The target is the chemotaxis protein CheW from Cyanophyceae.

Target sequence: MSQTSISSQDSSIVHPNAKLVAFSVGQLTLAVRIEQVDKVVNLPTVYGSGLKPVGLAQVDEHNITVIDLQRRLFGITAESMPTPYLILLHTRSGEGIGIPVSDTPMLIEVPTNLIRSLPASYRRADTLEIASHIAIISEAEQTRTLFLLDVEQLSSSIQIH

Starting minibinder: NDPNIIEFELNGIRYRFDKRTRSLAYYDEDGELRDLEIEEIYPWERDEENNVDPYLLRPRLPGRDRPVPLLIVIQELAEPGLQRVKVYLL

This is the structural model for those sequences.
């Protein structure tokens, strides 16, 4: 009998993959779980956004709250990138929200062991308040850092004055 | 060339991170190394399969009156002694 130094874990611990939809907002790569995505459309006319990074649009006869995340995270700058697409997301309440994004979102599968939660103390920073997790993956000989959007916190953070 | 010593620049200030001690310092205007307080170091695990070492810290940076999140991502590359470092000030 070979008492081999066979890794007794030849079948290795299997890490399930999470299916994420990744997209760019300014300099950040954000992601959401695919189950949170309704669809991606061309950015429609957005109304009522004035000085606040929140407006309204109509998509398929539904009113969608549009959250200009680039403006919320980075403010209005000369270096703001165009956002020709709108990613529509489900929320627990059933309200639809949309986020203008700079590129066509991509599907990325990430092993769940590479998805790391952010402690509450770190989520108080302005940039990270909207993220619940960070995924750090290796792709094409470099790392990519994905900030997993907390859709529910983002939705609830919209203030009504 | 100690692979546990990571130097990087943010907003014109040079920093030195020691992976072994998990300590952070900066070089002042005179080139002197000054230790920084870190309120919290969150213990994330190394990605052994891809040789990626992430560090999530809450240092008190010079010129800031409260700690700010800092993410340091270190990847050991196939070429011996070669590392790729990405730093995010959050």
């Amino acid at each position: 009998m070979s008492q081999t130094s066979i890794s007794s874990q030849d079948s290795s611990i299997v890490h399930p993959n999470a299916k994420l939809v990744a997209f760019s907002v300014g300099q950040l790569t954000l992601a959401v779980r695919i189950e949170q995505v309704d669809k991606v459309v061309n950015l429609p006319t957005v109304y009522g956004s004035g000085l606040k990074p929140v407006g309204l649009a109509q998509v398929d006869e539904h009113n969608i709250t549009v959250i200009d995340l680039q403006r919320r995270l980075f403010g209005i700058t000369a270096e703001s990138m165009p956002t020709p697409y709108l990613i529509l997301l489900h929320t627990r309440s059933g309200e639809g929200i949309g986020i203008p994004v700079s590129d066509t979102p991509m599907l990325i599968e990430v092993p769940t062991n590479l998805i790391r939660s952010l402690p509450a103390s770190y989520r108080r920073a302005d940039t990270l308040e909207i993220a619940s997790h960070i995924a750090i993956i290796s792709e094409a000989e470099q790392t990519r850092t994905l900030f997993l959007l907390d859709v529910e916190q983002l939705s609830s953070s919209i203030q009504i004055h | 060339n100690d692979p546990n010593i990571i130097e990087f620049e943010l907003n014109g200030i040079r920093y030195r991170f020691d992976k072994r001690t998990r300590s952070l310092a900066y070089y002042d205007e005179d080139g002197e190394l000054r230790d920084l307080e870190i309120e919290e170091i969150y213990p994330w695990e190394r990605d052994e399969e891809n040789n990626v070492d992430p560090y999530l810290l809450r240092p008190r940076l010079p010129g800031r009156d409260r700690p700010v999140p800092l993410l340091i991502v270190i990847q050991e590359l196939a070429e011996p002694g070669l590392q790729r470092v990405k730093v995010y000030l959050l």

Every structure and every effect on binding described here comes from computation, not experiment.

The first mutant, Tyr42→His in the binder's fifth strand, is predicted to be a better binder than the starting design. Both rings lie against target Pro119 and Tyr122, but His42 adds a backbone hydrogen bond to Tyr122, which may account for the gain. This mutant becomes the template for further edits.

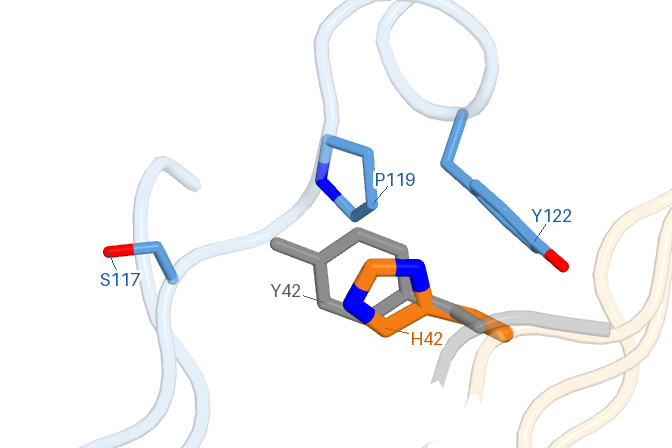
Tyr42→His, with the old side chain in gray, the new one in orange, and target Ser117, Pro119 and Tyr122 in blue. Throughout, dashed lines are the polar contacts of just the one model drawn; the text goes by what most predictions agree on, which may be fewer bonds.

For the loop edits Trp44→Tyr and Asp47→Asn, the predicted affinity declines. Trp44 rests on target Arg116, Leu118 and Ile134; tyrosine gives up Leu118 and hydrogen-bonds to the backbone of target Ser117. Asn47 meets target Leu114 as the aspartate does, and binder Pro69 picks up target Asp126. The new contacts apparently do not compensate for the change, though either edit could be responsible, and the template stays.

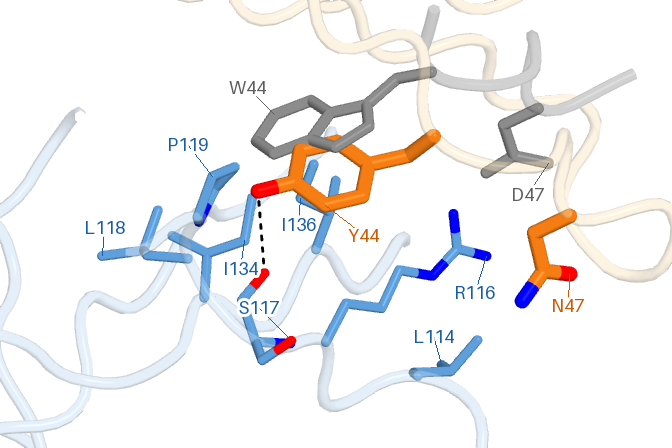
Trp44→Tyr and Asp47→Asn, with target Leu114, Arg116, Ser117, Leu118 and Ile134.

With Glu45→Pro and Pro67→Tyr, both in loops, the model expects binding to hold about level. Position 45 bonds to target Arg116 through its backbone, and proline preserves that bond, while neither residue at 67 makes a lasting contact. Binder Gln75, Leu77 and Ala78 gain contacts with target Glu141, to no net benefit, and the edits are not kept.

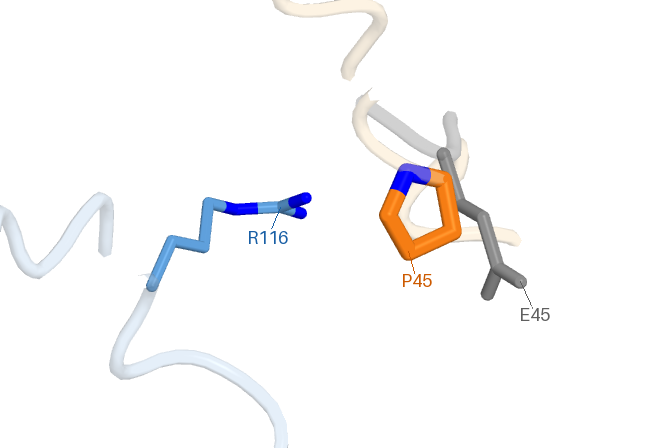
Glu45→Pro beside target Arg116.

The mutant with Glu40→Met and Arg58→Phe is modelled as a worse binder than the template. From the fifth and sixth strands, Glu40 and Arg58 each hydrogen-bond to target Ser121 and lean on Tyr122. Neither hydrophobic replacement engages the target steadily, the binder shifts, and its His42 and Leu56 lose their backbone bonds to Tyr122. The polar pair, which stays in the template, probably helps keep this edge in register.

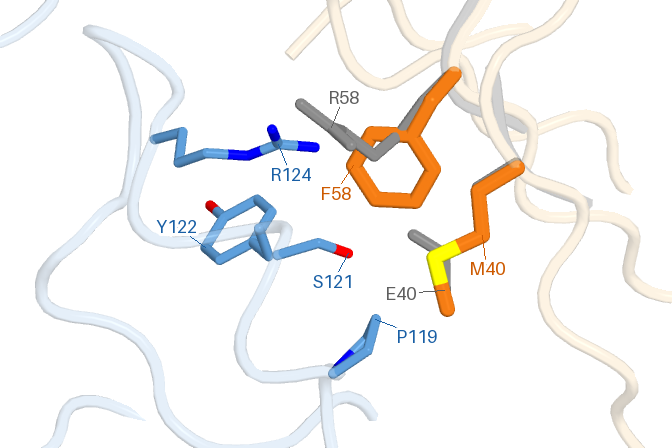
Glu40→Met and Arg58→Phe, with target Pro119, Ser121, Tyr122 and Arg124.

For Trp44→Gln with Leu71→Gly, the computed affinity drops sharply. In the template, the loop tryptophan and Leu71 of the seventh strand both cover target Ile134; the mutant cannot be placed reliably at all. Stripping away that hydrophobic cover is a likely cause, although glycine may also weaken the strand. Both edits are discarded.

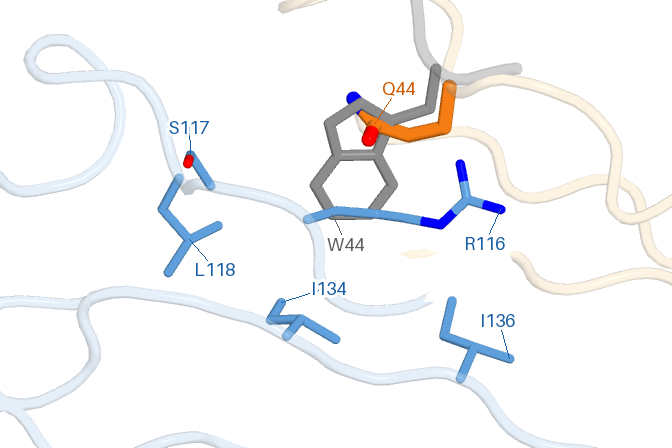
Trp44→Gln laid onto the template's pose, with target Arg116, Leu118, Ile134 and Ile136.

For Leu56→Val alone, in the sixth strand, binding is expected to fall. Valine still touches target Tyr122 but loses the backbone hydrogen bond to it, and a new bond from binder Lys86 to target Thr143 does not make up the difference. The shorter, β-branched side chain presumably fits less well against the tyrosine, and the template keeps its leucine.

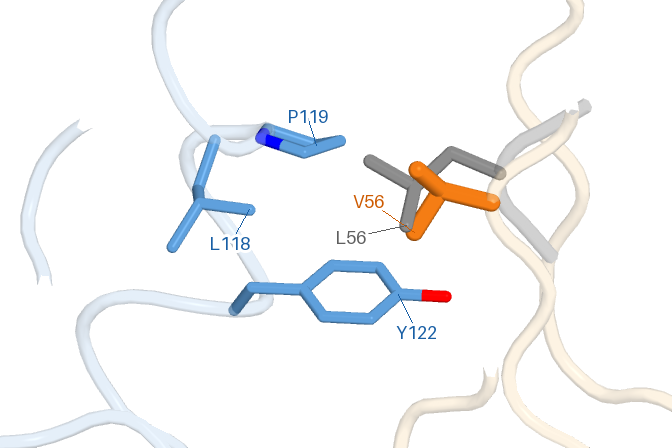
Leu56→Val, with target Leu118, Pro119 and Tyr122.

Combining Trp44→Asp with Arg58→Glu gives a far worse predicted binder, with no dependable docking, and neither edit is retained. One carboxylate replaces the ring over target Arg116, Leu118 and Ile134; the other replaces the arginine that bonds to the backbone of target Ser121. Burying a charge and losing a hydrogen-bond donor could each be costly, and this mutant cannot separate them.

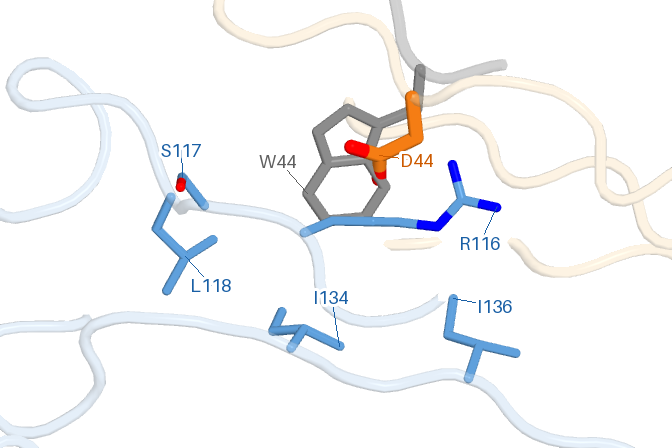
Trp44→Asp laid onto the template's pose, with target Arg116, Leu118, Ile134 and Ile136.

With Tyr88→Ser and Leu90→Met, the modelled affinity declines steeply. Tyr88, on the eighth strand, lies against target Thr145 and hydrogen-bonds to it, while the terminal Leu90 sits on target Leu128 and Phe147. The mutant has no well-defined binding mode, perhaps because a small serine and a flexible methionine fill this largely nonpolar patch poorly. The template is unchanged.

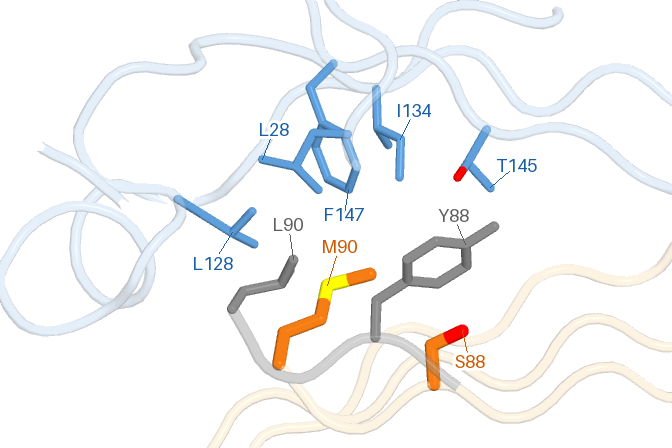
Tyr88→Ser and Leu90→Met, with target Leu28, Leu128, Ile134, Thr145 and Phe147.

For Trp44→Phe with Arg84→His, the model expects binding to rise. Phenylalanine keeps target Arg116 and Ile134 and lets go of Leu118, so that contact seems dispensable. On the eighth strand, His84 loses the arginine's bond to the backbone of target Glu141 and only grazes Glu141 and Gln142. Binder Leu77 settles against Glu141, while His42 loses its backbone bond to target Tyr122. These contacts do not readily explain the gain, and neither edit can be credited alone. Both enter the template.

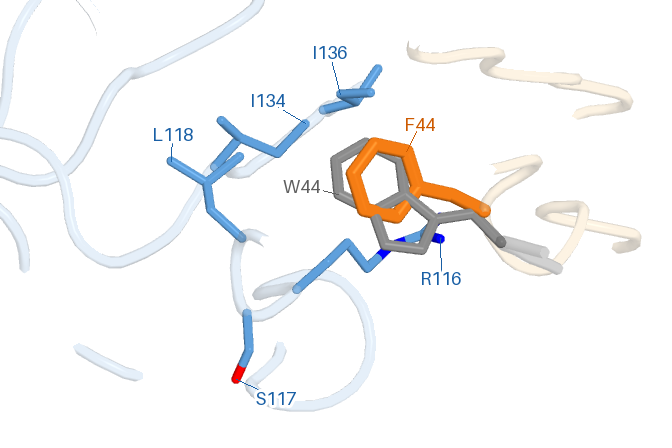
Trp44→Phe, with target Arg116, Leu118, Ile134 and Ile136.

The mutant carrying Lys86→Glu and Tyr88→Leu, both on the eighth strand, is predicted to bind better than this new template. Where lysine bonds to the backbone of target Thr143, glutamate bonds to both Thr143 and Thr145. Leu88 gives up the tyrosine's hydrogen bond but contacts target Phe147 as well as Thr145, and binder Leu71 now reaches Thr145 too. The pair seems to divide the work, with a carboxylate for the threonine hydroxyls and a leucine for the nonpolar surface. Both edits are carried forward.

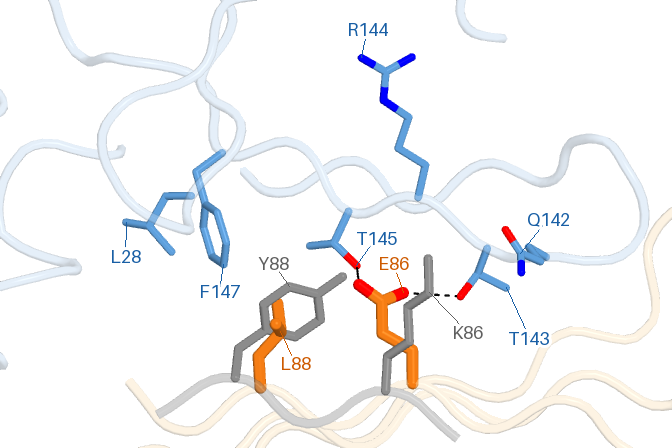
Lys86→Glu and Tyr88→Leu, with target Thr143, Arg144, Thr145 and Phe147.

For Glu40→Asp with Arg58→Gly, the predicted affinity falls a long way, and the binder's placement becomes uncertain. Aspartate keeps the charge but may be too short to reach target Ser121, and glycine has no side chain to lay against target Tyr122. Charge at position 40 is apparently not enough to sustain this edge, and the template stands.

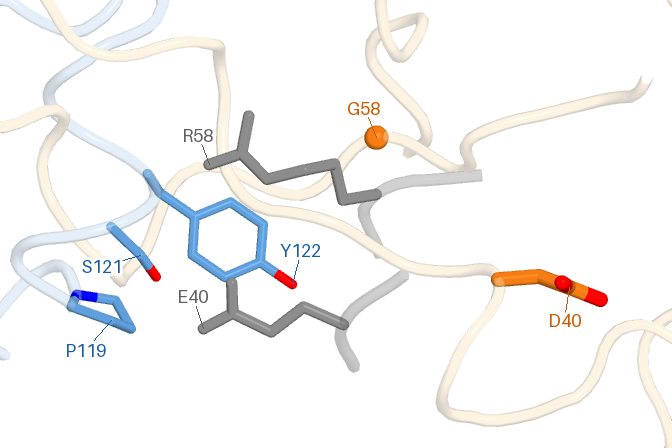
Glu40→Asp and Arg58→Gly laid onto the template's pose, with target Pro119, Ser121 and Tyr122.

His84→Arg and Leu88→Tyr restore two starting residues, and binding is expected to fall sharply. His84, which in the current template rests on target Gln142 and Thr143, gives way to an arginine that keeps Gln142 and bonds to the Glu141 backbone; binder Ala78 also bonds to Glu141. Tyr88, however, misses target Phe147, and binder Leu71 and Glu86 both lose target Thr145. The bulkier tyrosine may crowd Glu86 away from that threonine, though position 84 could contribute too. Neither reversion is kept.

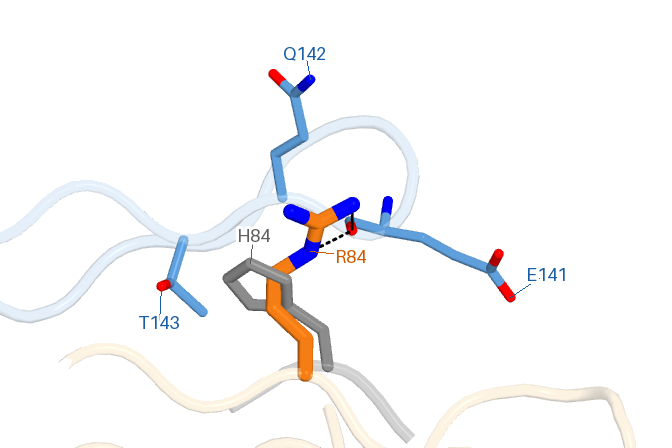
His84→Arg, with target Glu141, Gln142 and Thr143.

With His84→Leu and Glu86→Thr, the mutant is computed to be a worse binder than the template. Leu84 touches target Gln142 but not Thr143, Thr86 bonds to Thr143 but not Thr145, and binder Leu88 also slips off Thr145. Threonine is plausibly too short to bridge the two target residues, although its effect is not isolated here. Both edits are dropped.

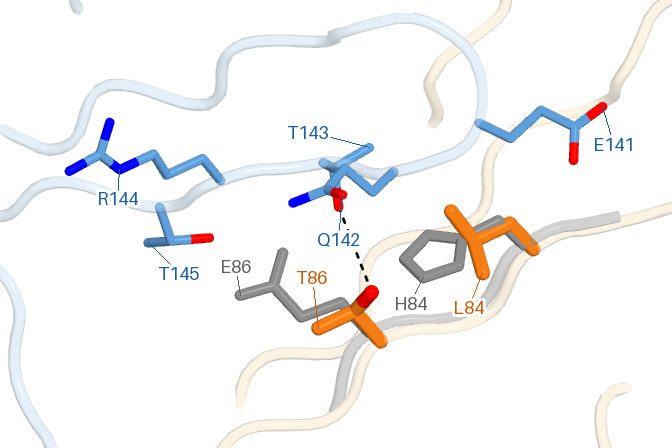
His84→Leu and Glu86→Thr, with target Glu141 through Thr145.

For Arg58→Pro with Leu90→Thr, the modelled affinity declines severely, and no convincing complex emerges. Proline removes the side chain that engages target Ser121 and Tyr122, and it suits a strand poorly. Leu90 bonds through its backbone to target Thr127 and covers Leu128 and Phe147, where threonine would offer less hydrophobic surface. Either change might be enough, and the template keeps its residues.

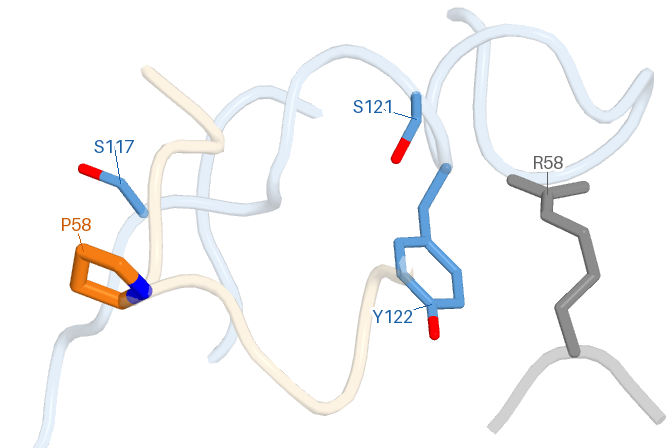
Arg58→Pro laid onto the template's pose, with target Ser117, Ser121 and Tyr122.

For Leu56→Ser, the model expects a large fall in binding. Leucine lies against target Tyr122 and makes a backbone bond to it, whereas the serine mutant cannot be docked with any certainty and is set aside. Together with the milder loss for valine, this suggests that the position needs both hydrophobicity and reach.

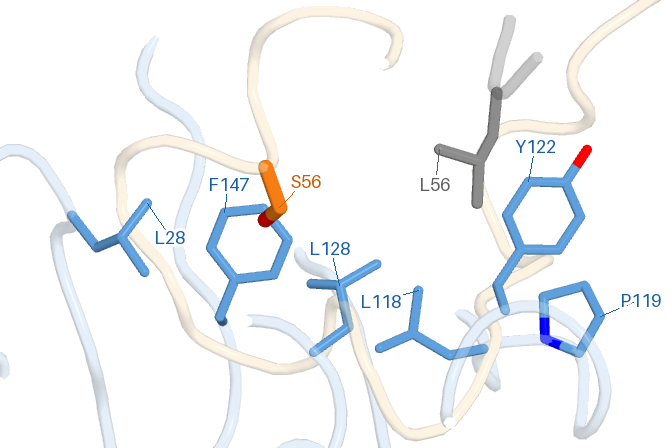
Leu56→Ser laid onto the template's pose, with target Leu118, Pro119, Tyr122 and Leu128.

The best design overall combines Tyr42→His, Trp44→Phe, Arg84→His, Lys86→Glu and Tyr88→Leu. It is predicted to bind far better than the starting design, through a confidently modelled interface.

Final minibinder: NDPNIIEFELNGIRYRFDKRTRSLAYYDEDGELRDLEIEEIHPFERDEENNVDPYLLRPRLPGRDRPVPLLIVIQELAEPGLQHVEVLLL

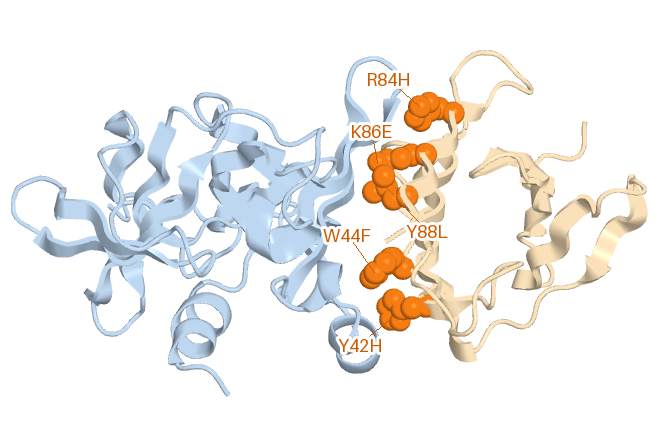
The final complex, with the target in pale blue, the binder in pale orange and the side chains that differ from the start as orange spheres.

The predictions favor a binder that holds three parts of CheW. Around target Pro119, Ser121 and Tyr122, they favor long hydrogen-bonding side chains at binder positions 40 and 58, here glutamate and arginine, with histidine at 42 and leucine at 56. Over target Arg116 and Ile134, they favor a nonpolar aromatic ring at binder position 44, supported by Leu71. Along the target strand from Gln142 to Phe147, they favor binder His84, a Glu86 that bridges Thr143 and Thr145, and leucines at 88 and 90 to cover target Phe147 and nearby Leu128.

The models disfavor shortening Leu56, replacing the Glu40 and Arg58 pair with short or hydrophobic residues, placing polar side chains at 44 or small polar ones at 88 and 90, and putting glycine or proline into the contacting strands. Only positions 42 and 56 are tested by single edits, so the other preferences are inferences from pairs.